How does a binder grip a surface where oily and charged side chains lie side by side? The target, a GFA family protein from Pseudomonadota, poses this problem: its aromatic rings invite burial, while its charged groups need water or a partner. Our binder is a nanobody, numbered sequentially along its chain. All structures and binding effects here are computed, and none is measured.

Target: MLLKGSCHCRAVRFSVRSHTPVPYLHCYCSICRKTAGGSGSAINILGEAASLKITGKAHVAVYRPRRGLRHFCRKCGSALWISDARWAEWVYPFASALDTPLPVPRERQHILLDSKAPWVRVPSGGGEKRFRGYPREAIIDWHRKRKLLAP

Starting nanobody: QVQLVESGGGLVQAGGSLRLSCAASRRLPDSYAMAWFRQAPGKEREFVAKIALFGGITTYGDSVKGRFTISRDKGKNTVYLQMDSLKPEDTAVYYCAAIRPLYPFRYGEEPDYWGQGTQVTVSS

Structure prediction before any mutation:
């Protein structure tokens, strides 16, 4: 599935292919919470690094809080994608930067809750799973098991 | 549990070639990548090559680019490391590993499974 995205000011536009487009995985870690600027969590989509095409690359800035690189628009501050040299075959767009409609998840996972801000409410009930840390199920396996892999 | 068994190591003259194999005891999910690492005596373990089981994308360490090729048999639980233009500095124990791509917030590097290793010795 080809995903198209942009920053808010449109100085940066990009496209990336993903076989795992369902935005089911909410991360509450302090890096995501603080760099995304949303309501306490962020969602990243697993994409093929070799398919990443960027317009306006000169406007992409990088922040390296740890080993991963967080790419954002230097003009408007929009979070765009994460990359990690140890996983050079993958790139991780923020779901919030994607303009292409994503499949609506029937179930969600909430991870790294040990780092959640205290004012953030995590949804409860059927279809919501909670993890203090990381789940053992990889993104590809989650999609495959549910027959949600995109060509 | 998955067991990884390396084979194909040995003694070879500089400039020669070897092909390593790594057989997994059962099919690994496509979420895994299969990787080769090496460790020379007194040195830290070094990344050599990786192949993603989903999509087949390959990645190489800088010291082996252009000389080593990782591949797999899609119908088998086996990956290969073709090592060409071997140098004495390639002498090491070579380990096969199975690793999963980490979600972007998890920066751990621990493979889920390691092989026992196979010795490669490159003489002058």

Problem: In the binder's CDR3 loop, Ile99 and Pro101 rest on target Trp87, while Arg106 lies against target Tyr134 and hydrogen-bonds to its backbone. What follows from Ile99 to Lys, Pro101 to Gly and Arg106 to Lys?

Solution: The mutant is predicted to be harmful, and no reliable pose emerges. Adding charge beside the tryptophan and loosening the loop may both contribute.

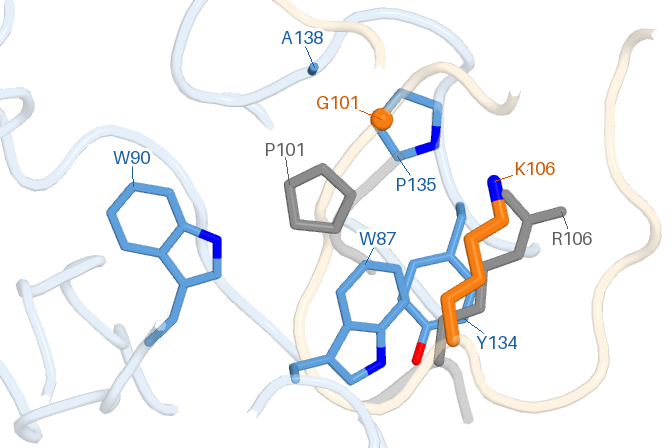
Arg106 to Lys and Pro101 to Gly near target Trp87 and Tyr134, with old side chains gray, new ones orange and target residues blue. Each close-up shows one of several predicted models, with close polar atoms joined by dashes; the text goes by what most predictions agree on, which may be fewer bonds.

Problem: Binder Phe105 contacts target Cys27, Cys32, Asn44 and Ile82, with a backbone hydrogen bond to Tyr134. What does Phe105 to Tyr do?

Solution: It is predicted to be harmless, without gain. The ring keeps its neighbors, reaches target Arg70 and swaps the Tyr134 bond for one to Asn44, apparently an even trade. The starting design stays.

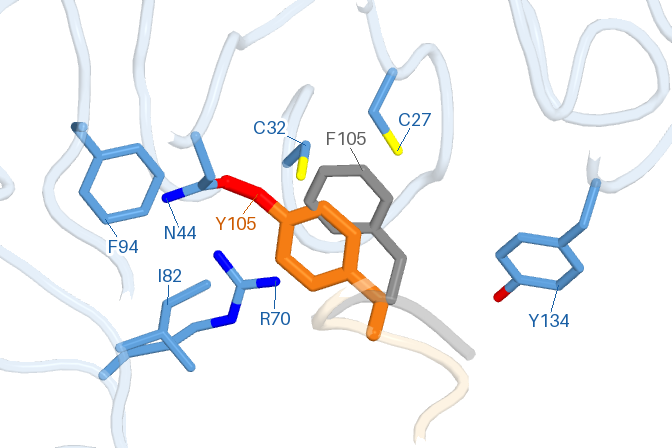
Phe105 to Tyr among target Cys27, Cys32, Asn44, Arg70 and Ile82.

Problem: Binder Pro101 touches target Trp87, and binder Glu109 forms salt bridges with target Arg67 and Arg86. How do Pro101 to Phe and Glu109 to Asp fare?

Solution: The pair is computed to be favorable and becomes the running best. Phe101 nestles among target Leu46, Trp87, Trp90 and Tyr92, while Asp109 only grazes Arg86. Binder Leu102 gains contact with target Ala138 and a backbone hydrogen bond to Ile139. Filling the aromatic hollow is the likely benefit, though neither change is tested alone.

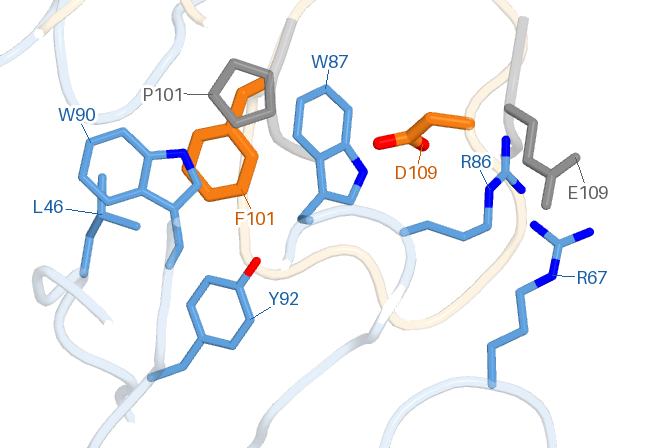
Pro101 to Phe and Glu109 to Asp, with target Leu46, Arg67, Arg86, Trp87, Trp90 and Tyr92.

Problem: Ser31 in CDR1 hydrogen-bonds to target Asp141, and Phe54 in CDR2 lies against target His19, Trp90 and Ile140. What about Ser31 to Val with Phe54 to His?

Solution: This is predicted to be very harmful, leaving no trustworthy pose. Valine has no hydroxyl for the bond, and histidine is smaller and more polar than phenylalanine; either could matter.

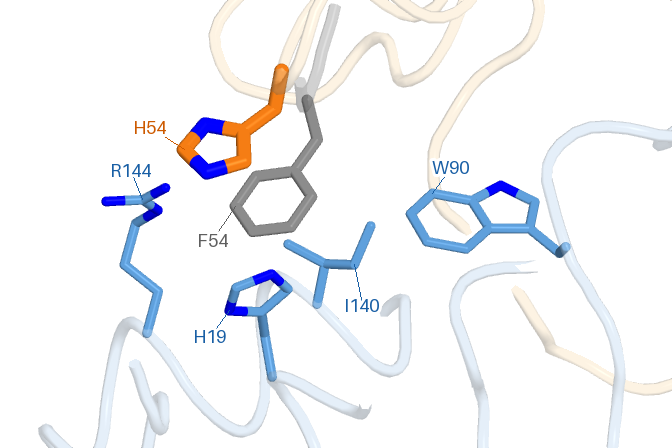
Phe54 to His, laid onto the earlier pose, near target His19, Trp90 and Ile140.

Problem: Binder Arg106 now just brushes target Tyr134. What happens with Arg106 to Tyr?

Solution: The computed effect is neutral, and the change is not kept. The new ring settles against Tyr134, but this contact seems to add little.

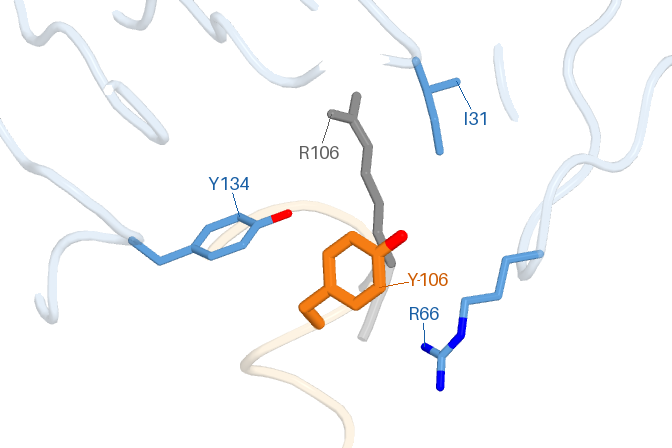
Arg106 to Tyr near target Arg66 and Tyr134, with the old binder laid onto the new pose.

Problem: Binder Asp30 forms a salt bridge with target Arg144, and binder Phe54 touches target His19, Trp90 and Ile140. What comes of Asp30 to Arg and Phe54 to Tyr?

Solution: Together they are computed to be unfavorable. Arg30 loses the bridge, and Tyr54 hydrogen-bonds to target Glu48 while leaving His19 and Ile140. Binder Ser31 loses its bond to target Asp141, and binder Lys50 its hold on target Trp87 and Glu89. Charge reversal or the added hydroxyl may have shifted the fit.

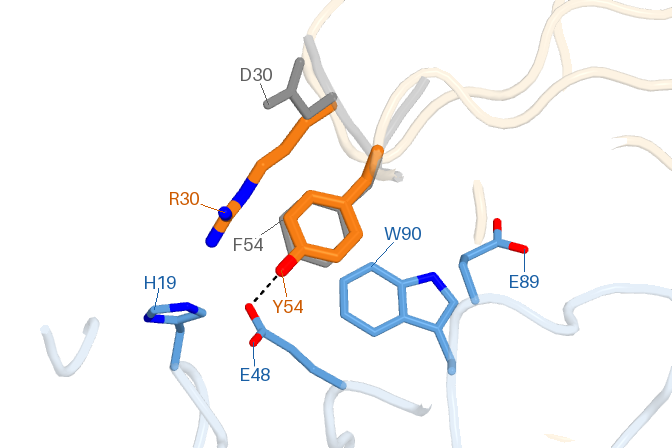
Phe54 to Tyr and Asp30 to Arg near target His19, Glu48 and Trp90, with the old binder laid onto the new pose.

Problem: In the running best, binder Phe105 has no consistent target contact. What does Phe105 to Tyr do in this setting?

Solution: Again it is predicted to be harmless, and Phe105 stays. Tyr105 touches target Arg70 and Ile82 and makes a backbone hydrogen bond to Tyr134, yet these contacts bring no clear benefit. Either ring seems acceptable.

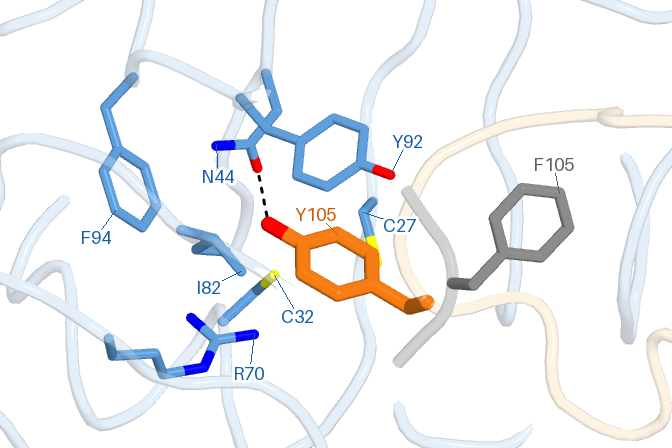
Phe105 to Tyr near target Asn44, Arg70 and Ile82.

Problem: Binder Pro29 grazes target Asp141, and binder Phe105 still lacks a steady partner. What of Pro29 to Ala with Phe105 to Pro?

Solution: The result is computed to be strongly unfavorable, with no dependable pose. The sparse original contacts do not explain this. Proline restricts the backbone, so removing one and adding another may reshape the loops.

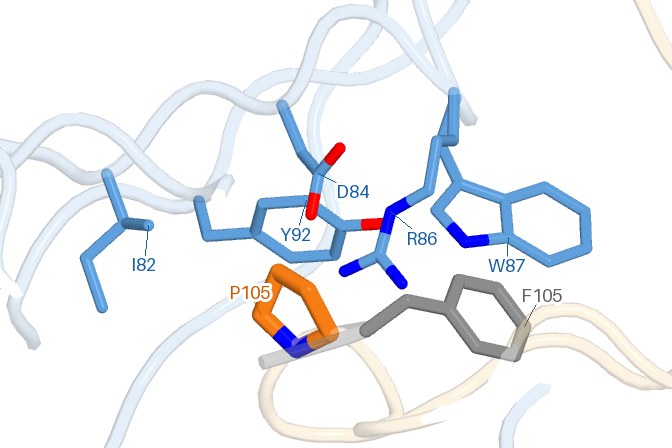
Phe105 to Pro near target Ile82, Arg86, Trp87 and Tyr92.

Problem: Gly55 in CDR2 makes no lasting contact with the target. What does Gly55 to Leu do?

Solution: This change is predicted to be helpful and joins the running best. Leu55 reaches target His19 and Glu48, while binder Phe54 gains target Leu149 and binder Ile57 gains target Trp90. Covering more surface probably outweighs the contacts that binder Ala33 and Lys50 lose with target Trp87.

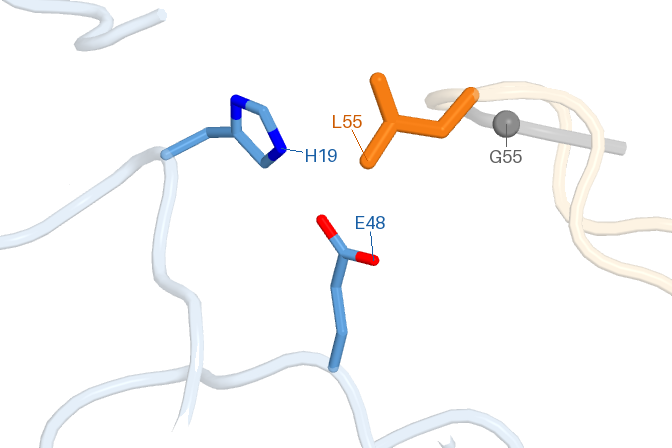
Gly55 to Leu beside target His19 and Glu48.

Problem: Binder Arg100 forms a salt bridge with target Asp141, and binder Phe101 touches target Leu46, Trp87 and Tyr92. How do Arg100 to Ser and Phe101 to Pro compare?

Solution: They are predicted to be harmful. Ser100 merely skims Trp87, and Pro101 retains Trp87 alone. Emptying the hollow is a plausible cause, although the bridge disappears too.

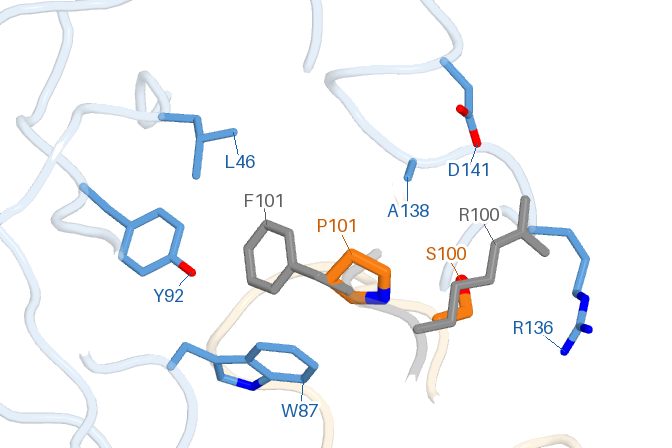
Arg100 to Ser and Phe101 to Pro, with target Leu46, Trp87, Tyr92 and Asp141.

Problem: Binder Asp30 still pairs with target Arg144. What follows from Asp30 to Gln?

Solution: The prediction is a harmless change, which is not adopted. Gln30 only lightly touches target Ile140, Asp141 and Arg144. The salt bridge appears dispensable, perhaps because water competes for both charges.

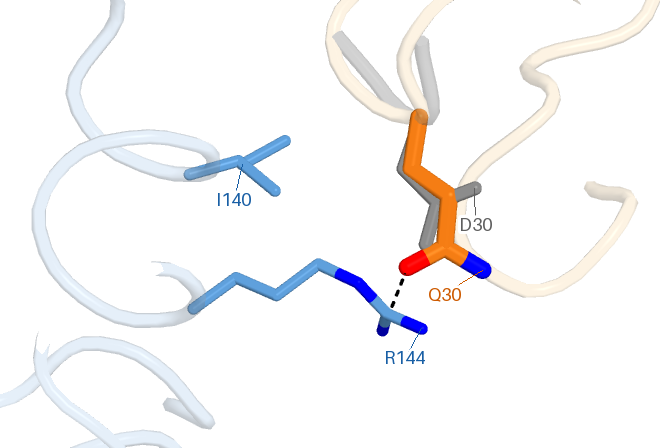
Asp30 to Gln near target Ile140 and Arg144.

Problem: Binder Ile57 leans on target Glu89 and Trp90, and binder Arg100 pairs with target Asp141. What about Ile57 to Pro and Arg100 to Gly?

Solution: This mutant is computed to be unfavorable. Pro57 keeps both neighbors, but Gly100 hardly reaches the target, and binder Phe101 leaves target Leu46, Trp87 and Tyr92 for Glu137 and Ala138. A flexible glycine next door may let the ring slip.

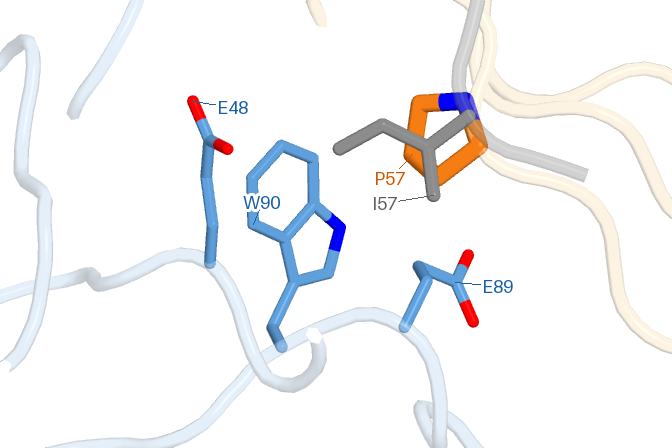
Ile57 to Pro near target Glu89 and Trp90.

Problem: Binder Phe54 contacts target His19, Trp90, Ile140 and Leu149; binder Leu102 touches target Ala138; binder Tyr107 brushes target Tyr134. What do Phe54 to Trp, Leu102 to Pro and Tyr107 to Phe do?

Solution: The trio is predicted to be very harmful. Trp54 keeps the same partners and Phe107 engages Tyr134, but Pro102 moves to target Trp87, and binder Arg100 loses its salt bridge. Proline may distort CDR3, though the bulkier tryptophan could also contribute.

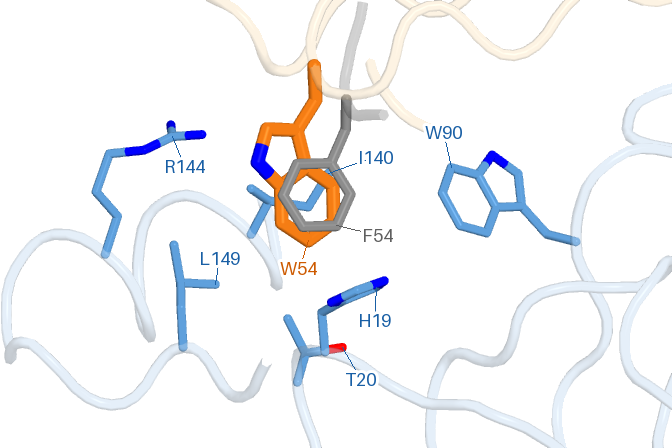
Phe54 to Trp among target His19, Trp90, Ile140 and Leu149.

Problem: Binder Asp30 and Arg100 form salt bridges with target Arg144 and Asp141 respectively, and binder Arg106 lies on target Tyr134. What comes of Asp30 to Gln, Arg100 to Gln and Arg106 to Tyr?

Solution: The combination is computed to be strongly favorable, and all three enter the running best. Both glutamines touch the target only lightly, and Tyr106 keeps Tyr134. Binder Tyr103 loses target Cys27 but gains contact and a hydrogen bond with Pro135, while binder Lys50 regains target Trp87. Removing positive charge near target Arg136 may let CDR3 settle. Gln30 and Tyr106 were each neutral earlier, which hints at Gln100, but the changes may act together.

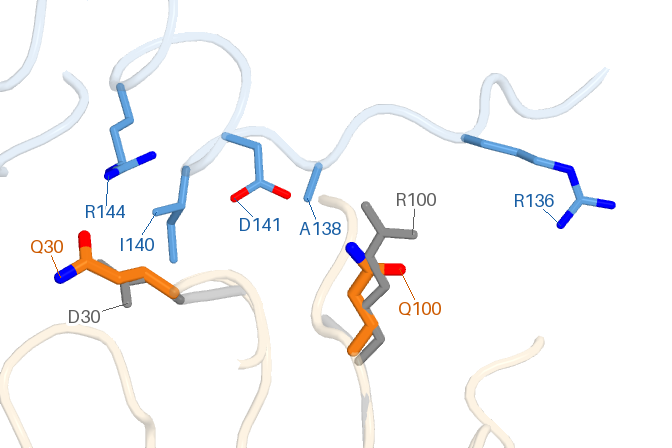
Arg100 to Gln and Asp30 to Gln near target Arg136, Asp141 and Arg144.

Problem: Binder Phe101 sits among target Leu46, Trp87, Trp90, Tyr92 and Ile139, binder Leu102 bonds backbone to backbone with Ile139, and binder Asp109 now bridges target Arg67 and Arg86. What about Phe101 to Pro, Leu102 to Pro and Asp109 to Glu?

Solution: A very harmful effect is predicted. Pro101 touches only target Ala138, Pro102 shifts to Trp87 and Tyr92, and Glu109 keeps just the Arg67 bridge. The vacated hollow probably matters, as may proline's lack of a backbone NH to donate.

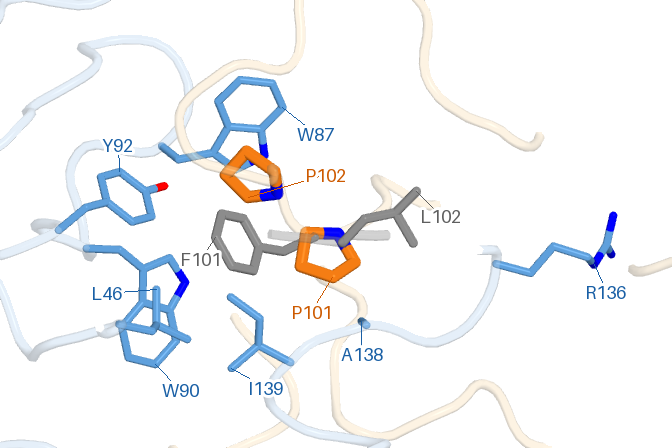
Phe101 to Pro and Leu102 to Pro near target Trp87, Trp90, Tyr92 and Ile139.

The best design overall carries Gln30, Leu55, Gln100, Phe101, Tyr106 and Asp109. It is predicted to bind far better than the start, with a confidently modelled interface.

Final nanobody: QVQLVESGGGLVQAGGSLRLSCAASRRLPQSYAMAWFRQAPGKEREFVAKIALFLGITTYGDSVKGRFTISRDKGKNTVYLQMDSLKPEDTAVYYCAAIQFLYPFYYGDEPDYWGQGTQVTVSS

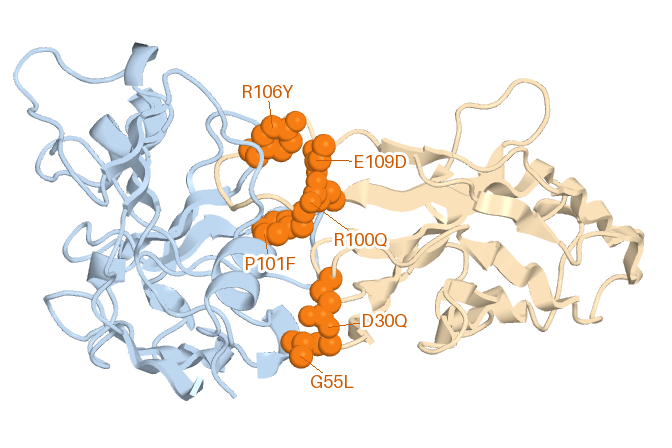
The final complex, with the target pale blue, the binder pale orange and side chains that differ from the start as orange spheres.

What does this target want? The predictions favor an aromatic ring at binder position 101, filling the hollow around target Trp87, Trp90 and Tyr92, and hydrophobic Phe54 and Leu55 over target His19. In CDR3, they favor Leu102 bonding to the backbone of target Ile139, Tyr103 against target Pro135, and either Phe or Tyr at 105.

The favored polar contacts join binder Ser31 to target Asp141, binder Lys50 to target Glu89, and binder Asp109 to target Arg67 and Arg86. Neutral glutamines serve at 30 and 100, so not every salt bridge needs keeping. The predictions discourage proline at 101, 102 or 105, glycine at 100 or 101, and replacing Phe54, although all of these were tried only alongside other changes.